Designing an antibody against KLLA0F27390p

A lysine on a helical stretch of alternating charges marks this site on KLLA0F27390p, a Kluyveromyces protein. Beside it lies a less polar patch of strand and loop. Every structure and outcome here is a computational prediction, and none comes from an assay.

The target sequence is MSLNLAEMVPNAIGMIAFDDAGQIIEAVGIGKERKEDVLQLQQVELDQDGFGILEHDNVQVLIYKREDKTLAVYTHSSKSDE

The starting antibody Fv is VH: QVQLQESGAEVMKPGASVKISCKATGYRFTSGSIEWVKQRPGHGLEWIGEISPYDGMIYYNEKFKGKATFTADTSSNTAYMQLSSLTSEDSAVYYCARYDEYGGYWGQGTTLTVSS VL: DIELTQSPATLSVTPGDSVSLSCRASQSVSNFFHWYQQKSHESPRLLIKYISTLVSGIPSRFSGSGSGTDFTLSINSVETEDFGMYFCQQVLSYPETFGGGTKLEIK

Predicted starting complex, target first:
């Protein structure tokens, strides 16, 4: 699940996968450096399909939750670079 | 400003153990992993593994399992790598490194010489 | 393990020349690919992250391109300070791996 979604995000620079208890299942790229974000990521409002977005500086986080697992994919914000 | 300061050069005999330190400043130590890299002339750069001070997770390159042991001390913001049962193949420069969304940061390197 | 093969092993040029360094991965590494410079007696220095993103403070004469398995570092108008070793790295799969390096030296 985590690897496939990361491949579908063209500007991915990292990923964190975690459960409802905040236990990290997997981290890739800058996700290894952003593990403390899990508390904030758990509180992001998600749409009816389980998707959400968080943006800060040059980093955009795409969030997807299904059942008890949450995937956060970190990307560079292209708007910040321009 | 992120800085990684490694311990000084070591000269060791075969069969000994050595512990290399990597003190981190300029960022919250638990916010990121520390990676360890070996460099020998003619062998390039080899990734030894990493430790996350946040949750204690460790990944070793299979090539270095049993050779390298990582620890981290959050009270001193210092990561450690112990190398055991030293041989001449362990003579190298050892780096600690970390990355964030802005860049990559490397220690100055610790030169280890293993000779009889 | 994902093997990274750099070519050429040595590149001899005159300052002012433009050059390209190649790195090929044995399987796709997606975006998770970086370029480093290492000068004699120094630690590696990150030049380009995620294929093509120039690190802050790195001169704009450096650029990166490629995708999946085939990557290029380009230096437009080489300066004397650019001579040294260049390494590629993949960070998608454990163990992380580096290329064998390309030495950029003065002709």
């Amino acid at each position: 699940m985590s690897l496939n979604l990361a491949e579908m995000v063209p500007n991915a620079i990292g990923m964190i996968a975690f459960d409802d208890a905040g236990q990290i299942i997997e981290a890739v790229g800058i996700g290894k450096e952003r593990k403390e974000d899990v508390l904030q990521l758990q509180q992001v409002e998600l749409d009816q399909d389980g998707f959400g977005i968080l943006e800060h500086d040059n980093v955009q986080v795409l969030i997807y939750k299904r059942e008890d697992k949450t995937l956060a994919v970190y990307t560079h914000s292209s708007k910040s670079d321009e | 400003q992120v800085q990684l300061q490694e311990s000084g050069a070591e000269v060791m005999k075969p069969g000994a153990s050595v512990k290399i330190s990597c003190k981190a400043t300029g960022y919250r130590f638990t916010s990121g992993s520390i990676e360890w890299v070996k460099q020998r002339p003619g062998h390039g750069l080899e990734w030894i593994g990493e430790i996350s001070p946040y949750d204690g997770m460790i990944y070793y390159n299979e090539k270095f399992k049993g050779k390298a042991t990582f620890t981290a001390d959050t009270s001193s913001n210092t990561a450690y790598m112990q190398l055991s049962s030293l041989t001449s193949e362990d003579s190298a420069v050892y780096y600690c490194a970390r990355y964030d969304e802005y860049g990559g940061y490397w220690g100055q390197g610790t030169t280890l010489t293993v000779s009889s | 393990d994902i093997e990274l093969t750099q070519s050429p092993a040595t590149l001899s040029v005159t300052p002012g020349d433009s050059v390209s360094l190649s790195c090929r991965a044995s399987q796709s590494v997606s975006n998770f690919f970086h370029w480093y410079q290492q000068k004699s007696h120094e630690s590696p220095r990150l030049l380009i992250k995620y294929i093509s993103t120039l690190v802050s403070g790195i001169p704009s004469r450096f650029s990166g391109s490629g995708s999946g398995t085939d990557f290029t570092l380009s230096i437009n108008s080489v300066e004397t300070e650019d001579f040294g070793m260049y390494f590629c790295q993949q960070v998608l799969s454990y163990p992380e791996t580096f290329g064998g390096g390309t030495k950029l030296e003065i002709k």

Numbering is sequential along each chain. The lysine is target K32, held between heavy E50 and light E96. Mostly heavy-chain residues meet its neighbors E33, R34, K35 and E36, while light F32 and Y50 cover the patch around target I13. Each round is compared with the working design, the best so far.

What happens with heavy S31Q/S33D, in CDR-H1? The pair ranks better and becomes the working design. Heavy S31 only grazed the target, whereas Q31 lies against target R34 and E36 and forms backbone hydrogen bonds with R34 and K35. Heavy D33 keeps the serine's backbone bond to target E33, adds one to K32, and takes over the K35 salt bridge from heavy D55. These gains seem to outweigh placing an acid near target E33.

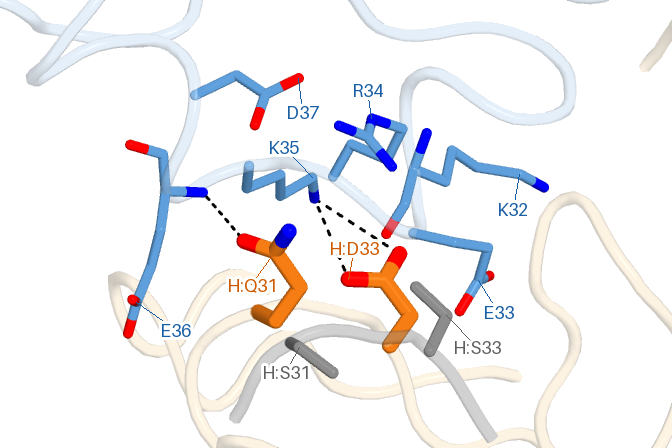
Heavy S31Q/S33D beside target K32 through D37, with old side chains gray, new ones orange and target residues blue. Each close-up shows one of several predicted models, with close polar atoms joined by dashes; the discussion ignores those that don't recur across predictions.

What does light S30F do in CDR-L1? Predicted binding is unchanged, and the serine stays. It had no steady contact, and the phenylalanine reaches target E7, a charged residue that probably offers a ring little reward.

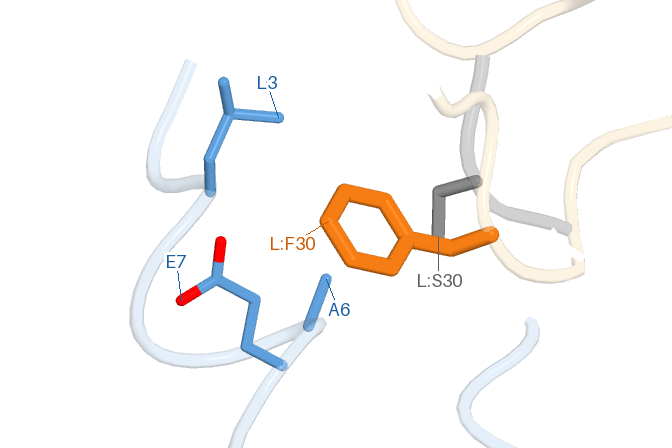
Light S30F near target L3, A6 and E7.

How does heavy Y54R/R98K fare? It ranks worse and is dropped. In CDR-H2, heavy Y54 rested against target I24, K35 and E36. Arginine still touches I24 and K35 and forms a salt bridge with E36, while heavy K98 in CDR-H3 turns a faint contact with target E33 into another. Those bridges may not repay losing the aromatic ring, though neither change is tested alone.

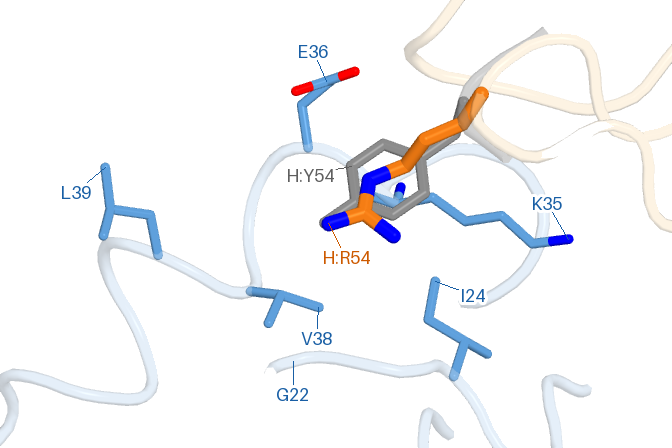
Heavy Y54R with target I24, K35, E36 and L39.

What if heavy Q31S is combined with light V55L? The ranking holds level, and neither is kept. Serine gives up the glutamine's bonds to target R34, K35 and E36, while heavy D55 regains its bridge to K35. Light 55, in CDR-L2, has no steady contact either way. This hints that heavy D33 supplied more of the earlier gain.

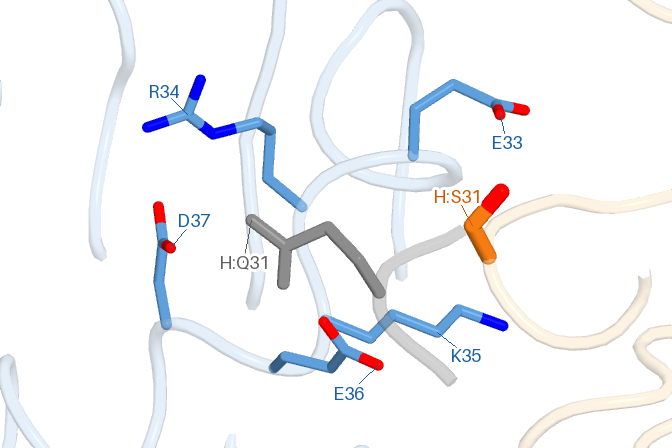
Heavy Q31S beside target E33 through D37.

Where does heavy E50W/R98H lead? It underperforms in silico and is discarded. Heavy E50 in CDR-H2 paired with target K32, and heavy R98 brushed target E33. The variant cannot be placed reliably, so its contacts are unknown, but exchanging the lysine's charge partner for a bulky ring is a plausible cost.

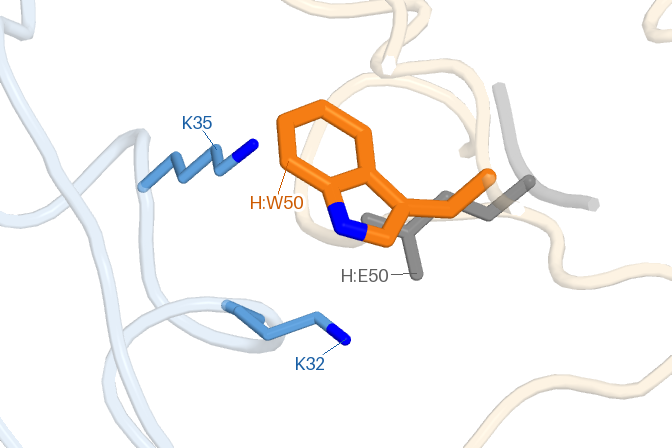
Heavy E50W with target K32 and K35.

What about light Y94N, in CDR-L3? This change is predicted to strengthen binding and joins the working design. The tyrosine only skimmed target K32, whereas asparagine hydrogen-bonds to it. A small polar group apparently suits the lysine's charged tip better than a ring does.

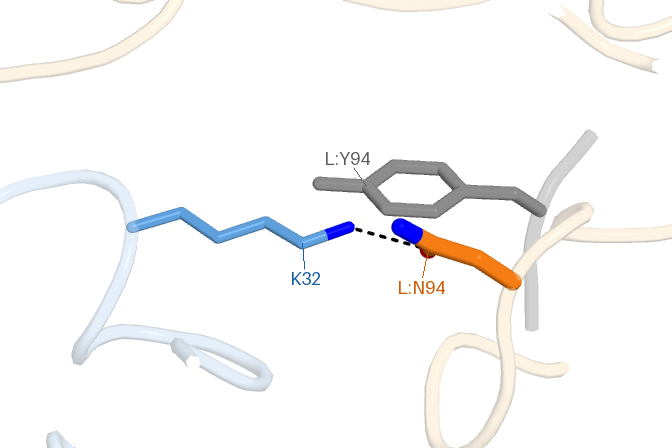
Light Y94N beside target K32.

How does heavy Q31S do alongside light T53I? It ranks about the same, so the working design stands. Serine again loses the glutamine's hold on target R34, K35 and E36. In CDR-L2, isoleucine reaches target H76, where threonine had no steady contact. The effects could be small or could cancel.

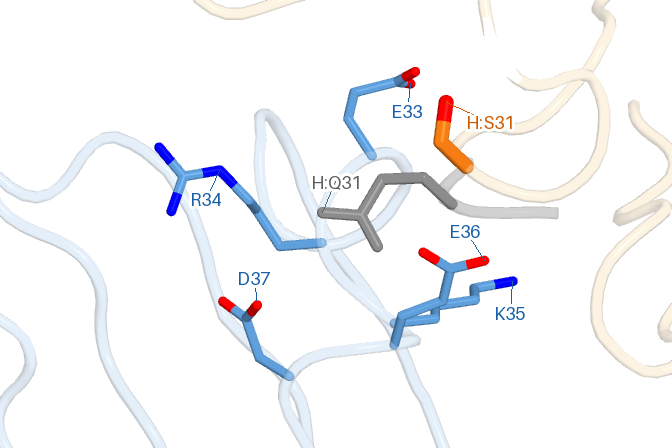
Heavy Q31S near target R34, K35 and E36.

And heavy E101D with light T53I? Predicted binding is unchanged, and both are set aside. The shorter acid in CDR-H3 preserves the salt bridge with target R34, suggesting that either length serves. Light I53 again touches target H76, while heavy Q31 loses its backbone bond to R34.

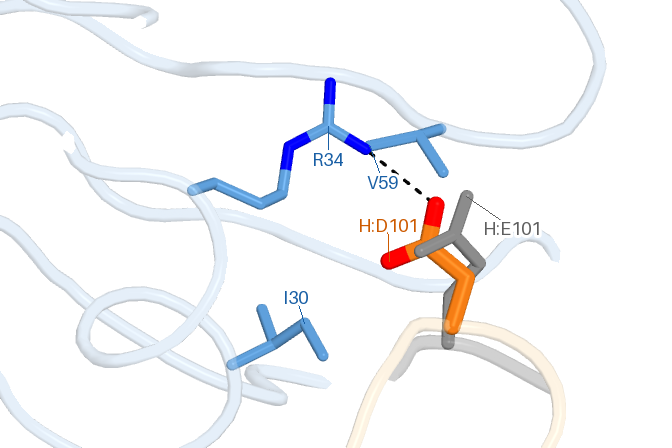
Heavy E101D with target I30, R34 and V59.

What follows from heavy R28F/G32P, both in CDR-H1? The design ranks lower and is not kept. Phenylalanine abandons the arginine's salt bridge with target E36. Proline presses on target E33, which glycine only grazed, but heavy T30 and Q31 lose their bonds to target E36 and R34. Lost charge and a stiffer loop could each contribute.

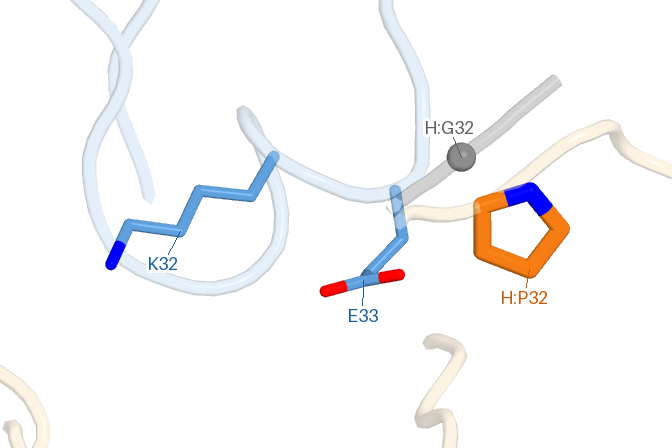
Heavy G32P beside target K32 and E33.

How does light S30F fare on the current working design? It makes no clear difference and is left out. The ring touches target A6 and E7, which serine did not, so added contact alone need not raise the ranking.

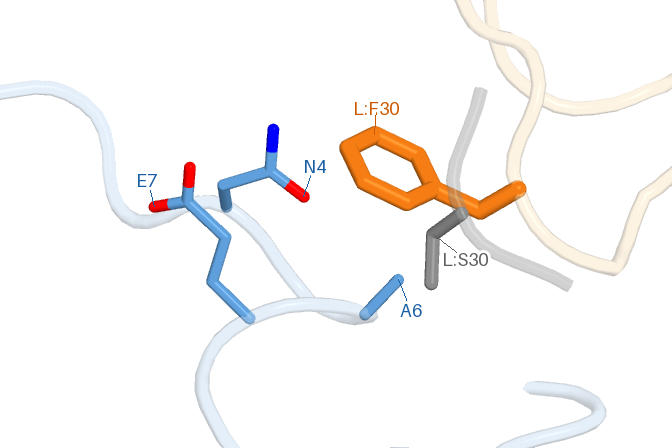
Light S30F near target N4, A6 and E7.

What does heavy Y99R bring to CDR-H3? The ranking is steady, and tyrosine remains. Arginine replaces a marginal contact with a salt bridge to target E33, but also approaches target K32. Attraction and repulsion may cancel among these alternating charges.

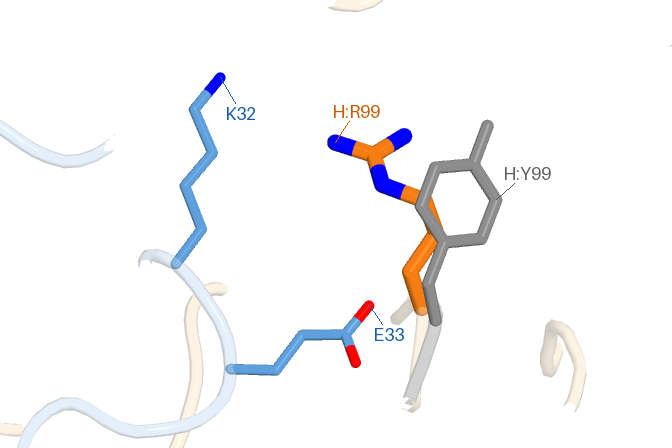
Heavy Y99R with target K32 and E33.

And its neighbor, heavy D100L? Predicted binding is unchanged, so it is not adopted. Aspartate skimmed target I30 and E33, whereas leucine lies against E33 and makes a backbone hydrogen bond with it. Heavy Q31 meanwhile loses its bonds to target R34 and K35, perhaps offsetting the gain.

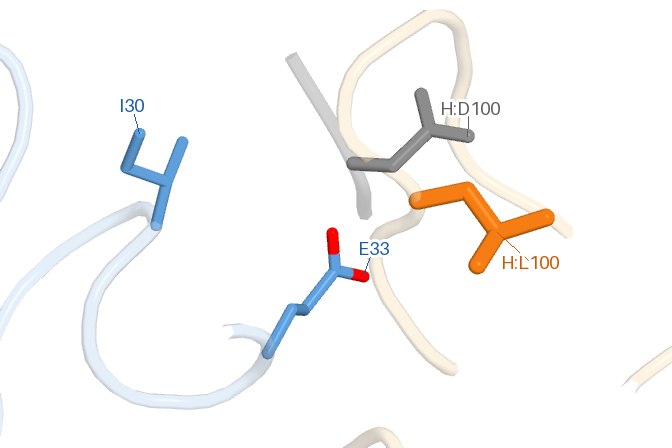
Heavy D100L with target I30 and E33.

What comes of light S30P/Y50K? It ranks far worse and is dropped. Light S30 had no steady contact, but light Y50 in CDR-L2 lay against target I13 and hydrogen-bonded to its backbone. No trustworthy complex emerges. Lysine may suit that nonpolar spot poorly, or proline may distort CDR-L1.

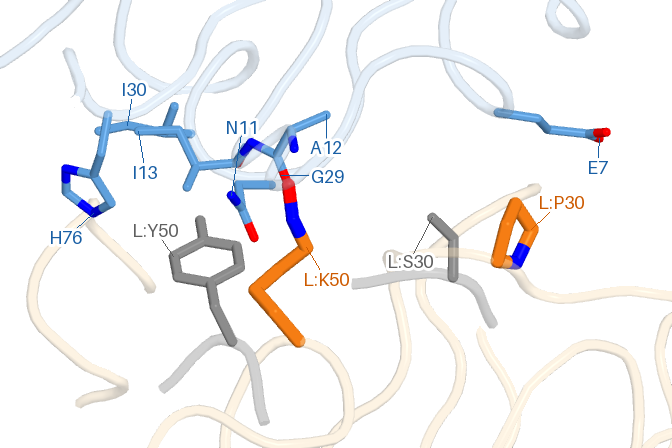
Light S30P/Y50K near target E7, I13, I30 and H76.

How does heavy D33K/E35D perform in CDR-H1? Predicted binding is reduced, and the working design stands. Lysine bridges to target E33, but surrenders the aspartate's bridge to target K35 and backbone bond to K32. Heavy R98 loses its own bridge to E33, and heavy D35, like the glutamate before it, stays near that like charge. A base at heavy 33 may sit badly between the target lysines.

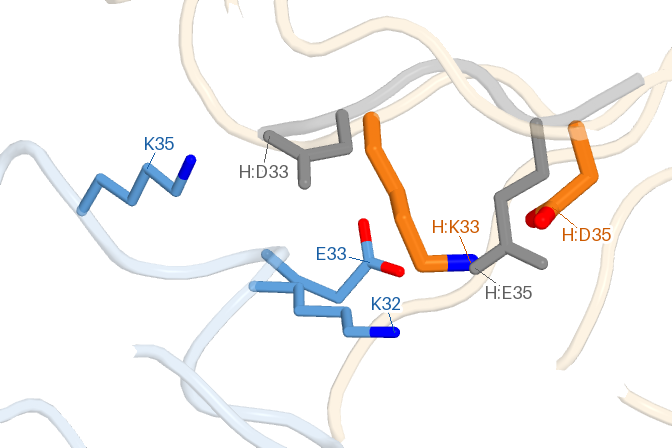
Heavy D33K/E35D with target K32, E33 and K35.

What is the effect of heavy S52E/Y99Q? The pair ranks far lower and is discarded. Heavy S52 in CDR-H2 hydrogen-bonded to target K35, while heavy Y99 hardly reached target E33. No dependable placement is found. Since heavy 99 tolerated arginine, suspicion falls on the glutamate, which may crowd the nearby heavy-chain acids.

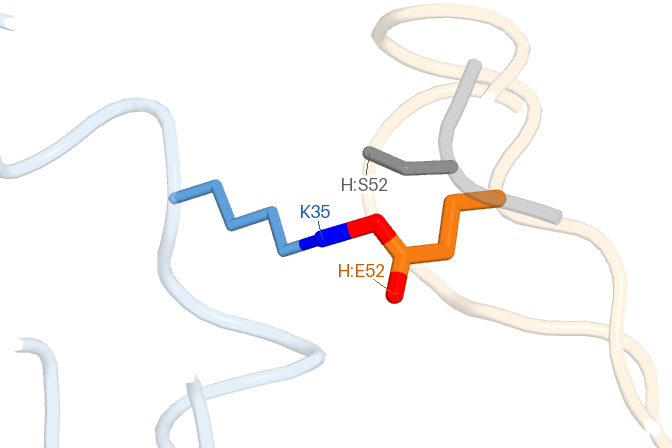
Heavy S52E beside target K35.

What about heavy E35H with light Y50H? This outperforms the working design in silico and replaces it. Heavy E35 sat near the like charge of target E33, and histidine offers a hydrogen bond instead. Light H50 loses the tyrosine's backbone bond to target I13 but keeps a ring against it and reaches target H76. Heavy Q31, S52 and R98 each lose a polar contact. Relief of repulsion is a plausible explanation, though the changes are not separated.

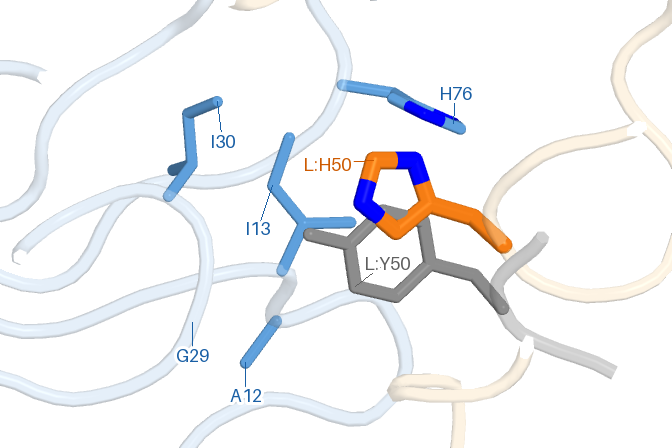
Light Y50H with target A12, I13, I30 and H76.

How does heavy Q31V/D100Y turn out? It ranks far worse and is not kept. Heavy Q31 made a backbone bond with target K35, and heavy D100 grazed target E33. The new arrangement is too uncertain to read. Both positions tolerated other residues, so valine's branching or tyrosine's bulk may be the trouble.

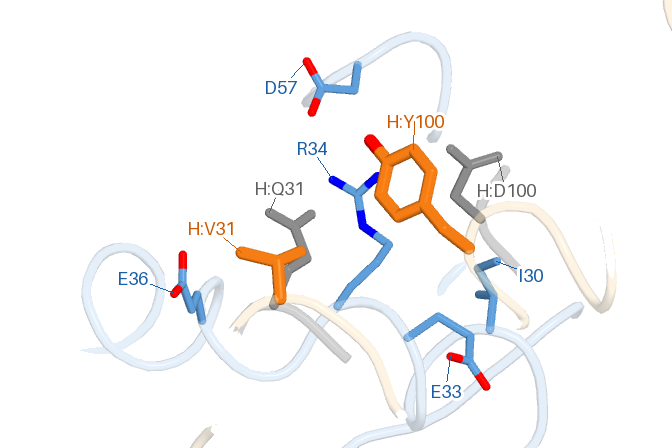
Heavy Q31V/D100Y laid onto the earlier design's pose, near target I30, E33, R34 and E36.

What happens when heavy G104D accompanies light S30F? Predicted binding is improved, and both are kept. Light F30 again meets target A6 and E7, and light N31 loses its bond to the backbone of target A12. Heavy 104, in CDR-H3, has no steady contact before or after. The phenylalanine alone was neutral on earlier designs, which points toward the aspartate or the combination, but the contacts do not explain the gain.

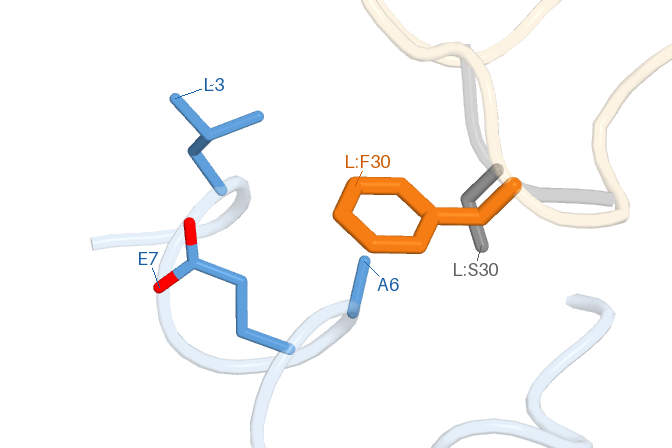
Light S30F with target L3, A6 and E7.

This is the best design overall, carrying heavy S31Q/S33D/E35H/G104D and light S30F/Y50H/Y94N. It ranks far better than the start, with a moderately confident predicted interface.

Its sequence is VH: QVQLQESGAEVMKPGASVKISCKATGYRFTQGDIHWVKQRPGHGLEWIGEISPYDGMIYYNEKFKGKATFTADTSSNTAYMQLSSLTSEDSAVYYCARYDEYGDYWGQGTTLTVSS VL: DIELTQSPATLSVTPGDSVSLSCRASQSVFNFFHWYQQKSHESPRLLIKHISTLVSGIPSRFSGSGSGTDFTLSINSVETEDFGMYFCQQVLSNPETFGGGTKLEIK

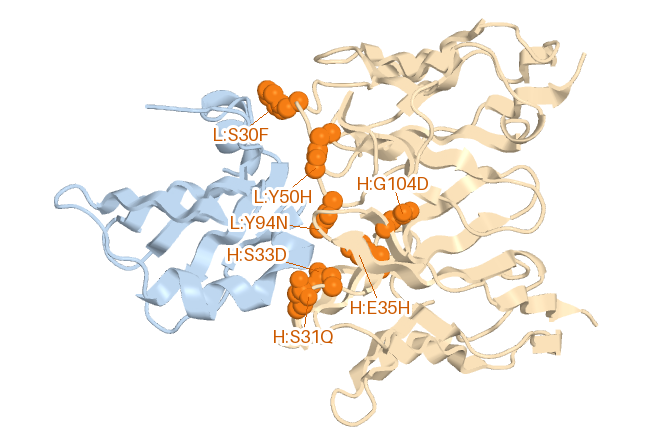
The final complex, with the target pale blue, the binder pale orange and side chains differing from the start as orange spheres.

The predictions favor a binder that answers the charged helix residue by residue. Target K32 takes acids at heavy 50 and light 96 and a small polar partner at light 94. Target K35 pairs with heavy D33 beside a small heavy S52, R34 with either acid at heavy 101, and E36 with heavy R28 and T30. Target E33 appears to prefer a hydrogen-bonding residue at heavy 35 to an acid. Rings cover the less polar surfaces, with heavy Y54 at target I24 and light F32 and H50 around target I13.

The predictions discourage removing those charge partners, reversing the charge at heavy 33, or trading the rings for basic side chains. Prolines in the contact loops and larger residues at heavy 50 and 52 also look risky, although all these warnings come from paired changes. Extra contacts at the rim, or a salt bridge that brings a like charge with it, offer little predicted benefit alone.